The target was a winged helix-turn-helix domain-containing protein from Solirubrobacterales.

Target sequence: MTVPTDAESPYGRPARDRTVLQALVDEPGATLEQLAAATGIAARVLAPTLWRLEEERRVVHEAHRWFATEE

Starting nanobody, numbered sequentially along the chain: QVQLVESGGGLVQAGGTLKLSCAASGSISTINLMAWYRQAPGKQRELVASITRRGSTYYADSVKGRFTISKDNAENTLYLRMNSLKPEDTAVYYCKANIWRRGGRLPYWGQGTQVTVSS

Predicted complex (target, then binder):
Amino acid sequence: MTVPTDAESPYGRPARDRTVLQALVDEPGATLEQLAAATGIAARVLAPTLWRLEEERRVVHEAHRWFATEE
Amino acid sequence: QVQLVESGGGLVQAGGTLKLSCAASGSISTINLMAWYRQAPGKQRELVASITRRGSTYYADSVKGRFTISKDNAENTLYLRMNSLKPEDTAVYYCKANIWRRGGRLPYWGQGTQVTVSS
């Protein structure tokens, strides 16, 4: 059983991942701050989410800008 | 390994057009992103434009609407078409590729090509 890491219990990690990935599809090259504004997710939650997604090769970053890869 | 060779730089008058090329060879199937950077004298190297493997693009605000990044569908050559050039676009332009490798991403850089825009 996983404990939610933030206030989004019904929107746990899988829903957050989908939200972030969709925001990057909608606006490739968004910065962390731009993603926070677009998604309503705090930057302190987004940062570890983005780095984990990069470890999983679902996003990539370049000059502090983020891009969805393929899935 | 990946090798990158830029070409197409030169001297042009303000308002002119140039097309830069970057030929990629080696393990190119592992490239996840390619980009153009530039560095003017006395300034830090800056991202100009990038394109992902699937074709998503980004442009710096200073070049948006004037520059176009593209790649050949055979995926061996990256291009930067530069229209309405200004003296402030004067810089060495670098091609960059990132590849997926064991343990993370690995960057590769070309040697650079000089673009000089006279007023």

All structures and binding changes described here were computed predictions, not experimental observations.

The first design carried Asn32Val in the binder's CDR1 and was superior to the starting nanobody by the score. Asn32 had only grazed target Val60, and valine made no steady contact, so the contacts did not explain the gain. This design became the parent.

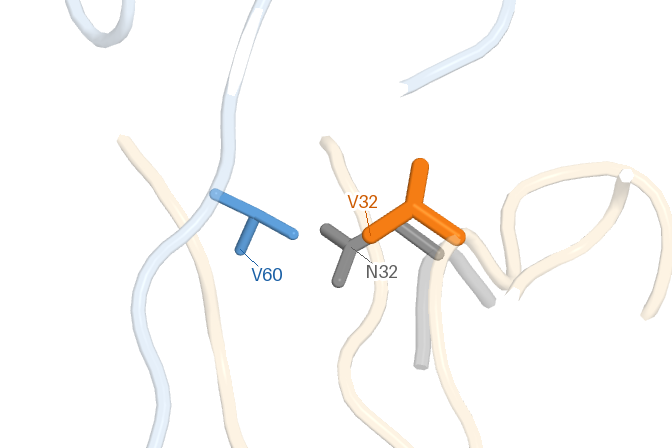
Asn32Val near target Val60, with the old side chain in gray, the new one in orange and the target residue in blue. Each close-up shows one of several predicted models, with close polar atoms joined by dashes; the description keeps to bonds found in a majority of the models.

Leu33Phe, also in CDR1, was computed to be unfavorable. Leucine had rested against target Glu62 and Phe67. Phenylalanine kept both contacts and reached target Val60, but binder Arg105 lost its packing against target His61, suggesting that the larger ring disturbed the surrounding fit.

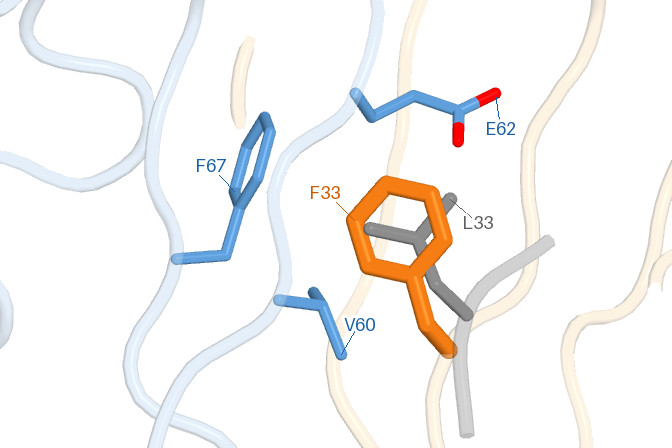
Leu33Phe with target Val60, Glu62 and Phe67.

Leu33Pro was expected to hurt binding greatly. Proline met only target Val60, giving up Glu62 and Phe67. Its short ring probably could not span leucine's site and may also have strained the backbone.

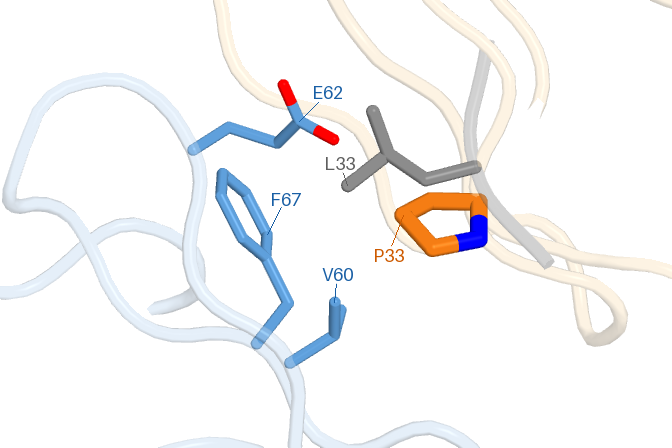
Leu33Pro beside target Val60, Glu62 and Phe67.

In CDR3, Arg102Gly was computed to be about neutral and was not kept. Arginine had only brushed target Arg57. The glycine backbone formed a hydrogen bond to that residue while the backbone of binder Arg101 lost one, apparently an even exchange.

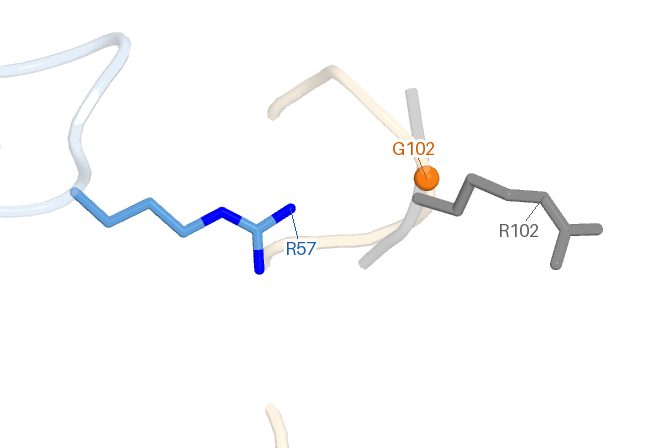
Arg102Gly next to target Arg57.

A design combining Leu33Gln with Arg53Tyr in CDR2 was far inferior by the score. Polar glutamine made only glancing contacts with target Val60, His61, Glu62 and Phe67. Tyrosine gave up arginine's salt bridge to target Glu70 and found no steady partner. Either loss could have contributed.

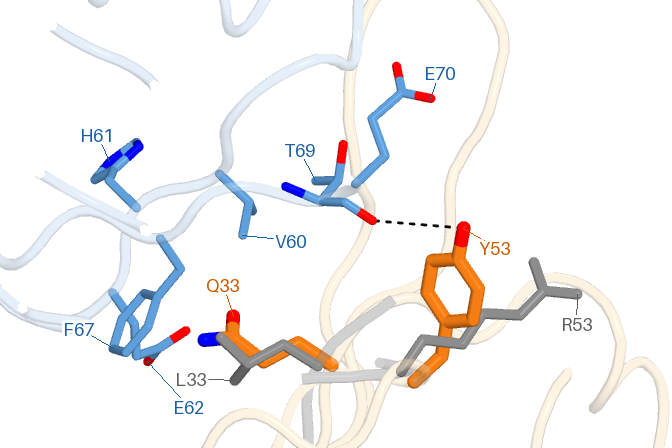
Leu33Gln and Arg53Tyr with target Val60, His61, Glu62, Phe67, Thr69 and Glu70.

The CDR3 replacement Asn98Arg was expected to make little difference. A salt bridge replaced the hydrogen bond to target Glu62, and binder Val32 gained contact with target Val60. However, binder Arg105 lost its salt bridge to target Glu54 and its contact with Val60, and binder Arg101 lost its backbone bond to target Arg57. These changes may have cancelled out, and the parent was retained.

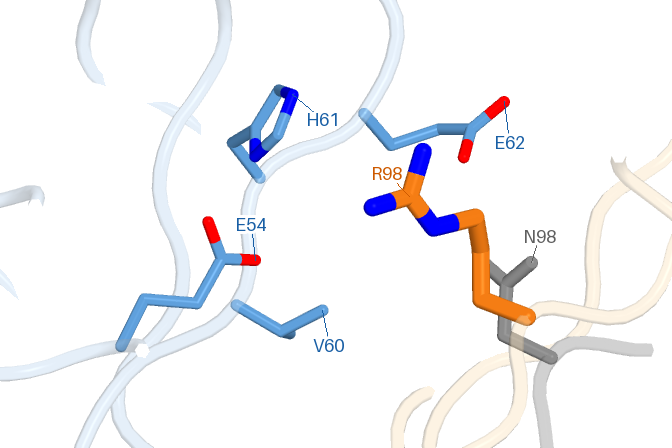
Asn98Arg among target Glu54, Val60, His61 and Glu62.

Tyr58Pro in CDR2 was computed to be strongly unfavorable. Tyrosine had lain against target Gly29, Arg65 and Phe67 and formed a hydrogen bond to Arg65. With proline, the binder could not be placed reliably, so loss of the aromatic ring and backbone distortion remained only possible causes.

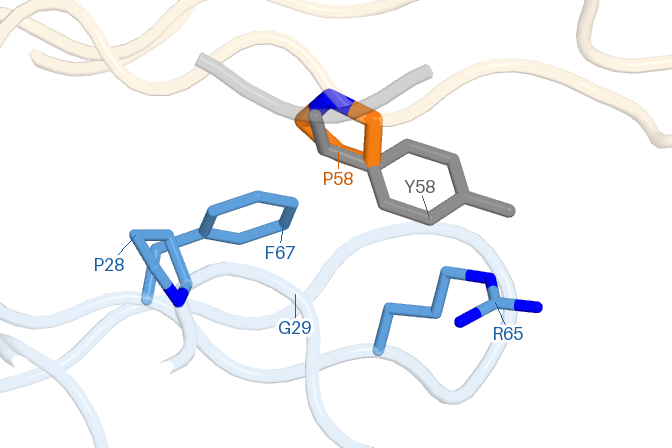
Tyr58Pro with target Pro28, Gly29, Arg65 and Phe67.

By the score, Asn98Asp was inferior to the parent. Where a neutral amide had hydrogen-bonded to target Glu62, a negative charge now sat beside that acid and probably repelled it. Binder Arg105 also lost packing and a hydrogen bond with target His61.

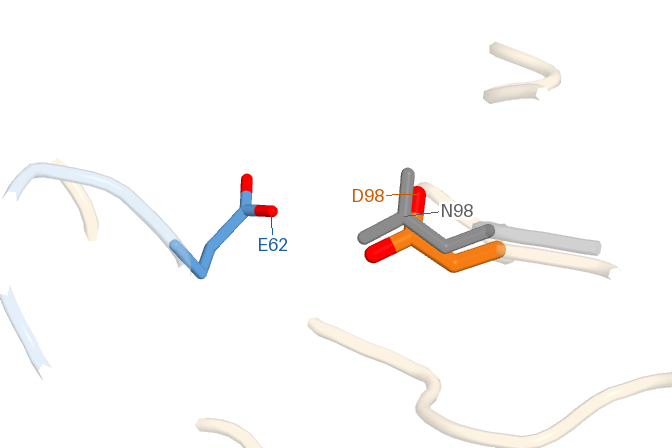
Asn98Asp beside target Glu62.

Together, Ser56Arg in CDR2 and Trp100Arg in CDR3 were expected to hurt binding severely. Position 56 exchanged contact with target Pro28 for contact with target Glu71. Position 100 still lay against target Arg57 but now brought a like charge close to it. Repulsion was plausible, although this design alone could not separate the two replacements.

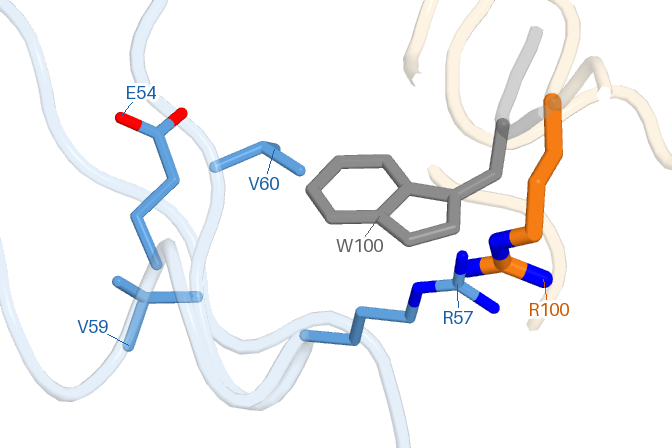
Trp100Arg with target Glu54, Arg57, Val59 and Val60.

Arg101Glu in CDR3 was roughly level with the parent by the score and was not adopted. Both residues hydrogen-bonded to target Arg57 through the backbone, which probably explained why reversing the side chain's charge mattered so little.

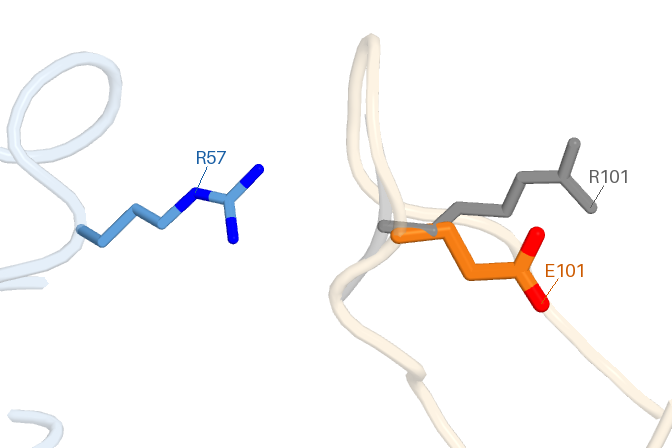
Arg101Glu near target Arg57.

Ser56Arg alone was computed to be favorable, and this design became the parent. Serine had contacted only target Pro28, whereas the longer arginine spanned target Val25, Pro28 and Glu71 and hydrogen-bonded to the Glu71 backbone. Binder Ser50 also gained contact with target Phe67. This result pointed to Trp100Arg as the likely liability in the earlier pair.

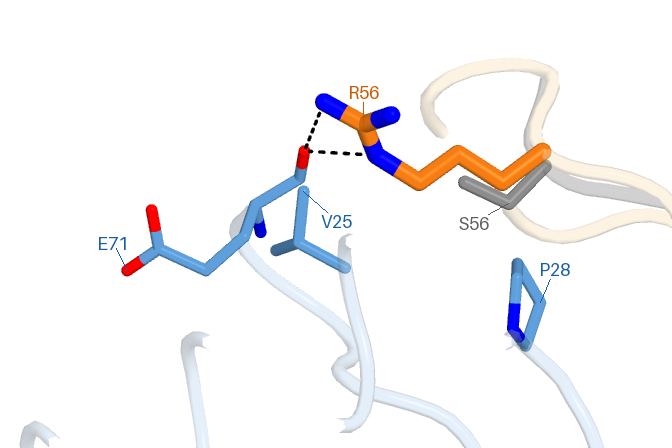
Ser56Arg with target Val25, Pro28 and Glu71.

Pairing Thr52Phe with Tyr58His in CDR2 gave a design far inferior by the score. Both original residues had contacted target Phe67, and the tyrosine had also engaged target Gly29 and Arg65. No reliable binding geometry emerged, so crowding at position 52 could not be distinguished from lost contacts at position 58.

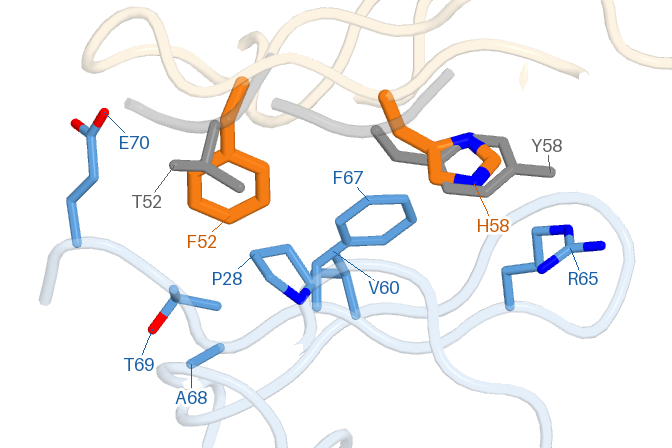
Thr52Phe and Tyr58His amid target residues including Pro28, Val60, Arg65 and Phe67.

Leu33Pro, repeated on the current parent, was again computed to be highly unfavorable. Proline retained target Val60 and Glu62 but lost Phe67, and binder framework residues Tyr37 and Leu47 no longer packed against Glu62. Both proline designs thus lacked leucine's contact with Phe67, suggesting that it mattered.

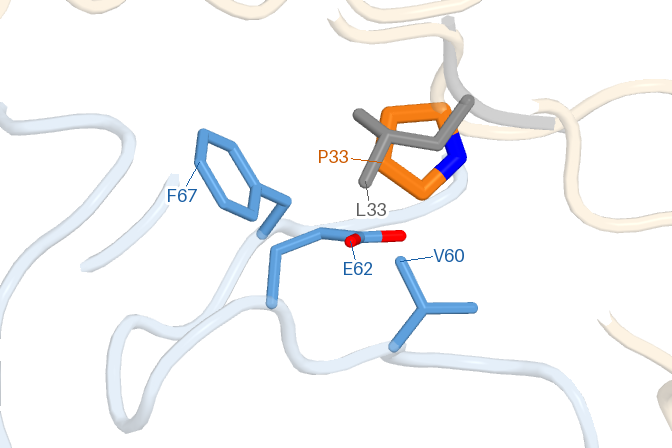
Leu33Pro with target Val60, Glu62 and Phe67.

The combination of Asn98Ile and Arg102Gly was expected to help and was carried forward. Isoleucine traded the hydrogen bond to target Glu62 for light contact with Val60 and Glu62. Glycine, replacing an arginine with no steady contact, took over the backbone bond to target Arg57 from binder Arg101. Binder Leu47 and Arg105 lost packing against target Glu62 and Val60, respectively. Because Arg102Gly had been neutral on an earlier parent, the gain probably involved Ile98, but the contacts did not readily explain it.

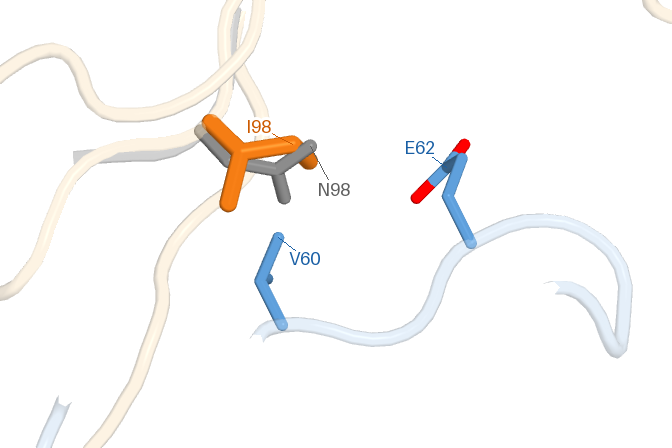
Asn98Ile near target Val60 and Glu62.

Thr30Gly in CDR1 together with Thr52Val was computed to be unfavorable. Position 30 made no steady contact in either form, valine kept threonine's contact with target Phe67, and binder Trp100 gained contacts with target Val59 and Thr69. These contacts did not account for the decline, which could not be assigned to either replacement.

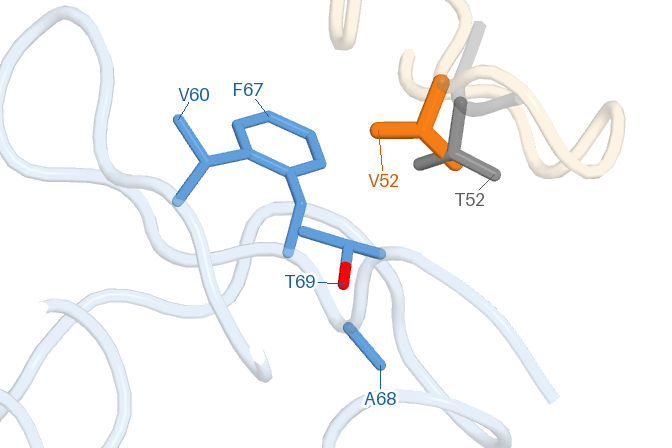
Thr52Val with target Val60, Phe67, Ala68 and Thr69.

Trp100Tyr with Pro107Asp, both in CDR3, was expected to leave binding about unchanged, and the parent stood. Tyrosine kept target Arg57 and Val60, lost Glu54 and hydrogen-bonded to the Val59 backbone. Aspartate, replacing a proline with no steady contact, put a like charge near target Glu62, while binder Ile98 settled against Val60 and Glu62. Gains and losses may have balanced.

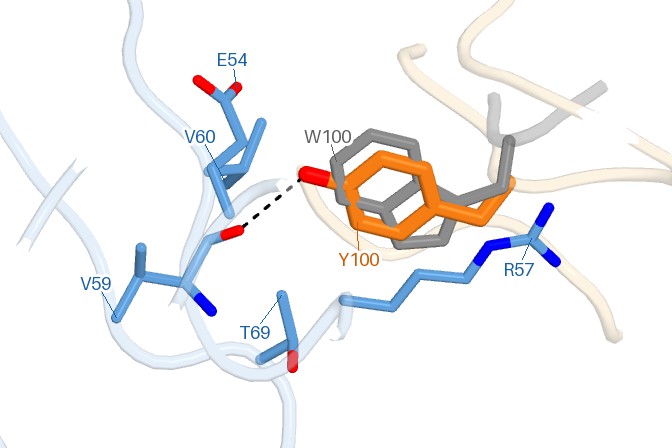
Trp100Tyr with target Glu54, Arg57, Val59, Val60 and Thr69.

A design bearing Ile28Thr in CDR1 and Trp100Tyr was comparable to the parent by the score and was not kept. Neither residue at position 28 steadily touched the target. Tyrosine held target Arg57 and bonded to the Val59 backbone, perhaps offsetting lost contact with Glu54 and Val60.

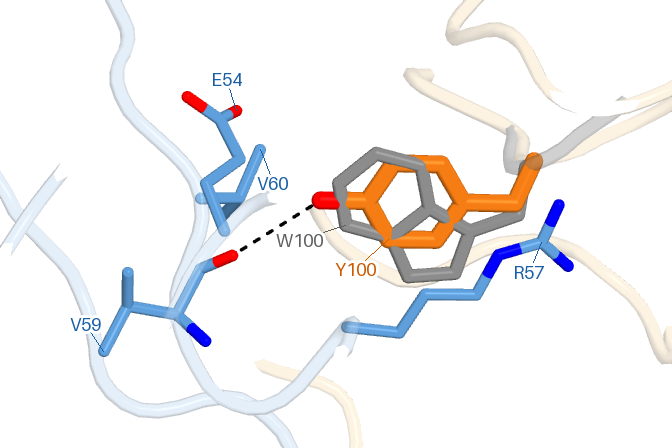
Trp100Tyr beside target Glu54, Arg57, Val59 and Val60.

The best design carried Asn32Val, Ser56Arg, Asn98Ile and Arg102Gly. It was far superior to the start by the score, and its interface was predicted with confidence.

Final sequence: QVQLVESGGGLVQAGGTLKLSCAASGSISTIVLMAWYRQAPGKQRELVASITRRGRTYYADSVKGRFTISKDNAENTLYLRMNSLKPEDTAVYYCKAIIWRGGGRLPYWGQGTQVTVSS

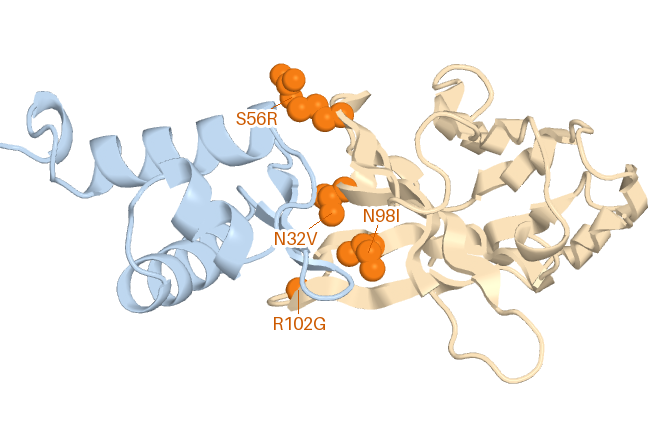
The final complex, with the target in pale blue, the binder in pale orange and the side chains that differ from the start as orange spheres.

Overall, the predictions favored a binder that covered target Val60 and Phe67 and offered polar partners to the nearby acids. Leucine suited binder position 33 better than phenylalanine or proline, and binder Ser50, Thr52 and aromatic Tyr58 completed the packing around Phe67. Target Glu62 received a hydrogen bond from binder Tyr37 and salt bridges from binder Lys96 and Arg105. Binder Arg53, Arg54 and Arg56 engaged the target's terminal Glu70 and Glu71, with the long Arg56 also reaching target Val25 and Pro28.

The predictions also favored valine at binder position 32, isoleucine at 98 in company with glycine at 102, and an aromatic side chain at 100 against target Arg57. They disfavored proline at 33 or 58, the combination of Phe52 with His58, an acid at 98 beside target Glu62 and, by inference, a positive charge at 100 beside target Arg57.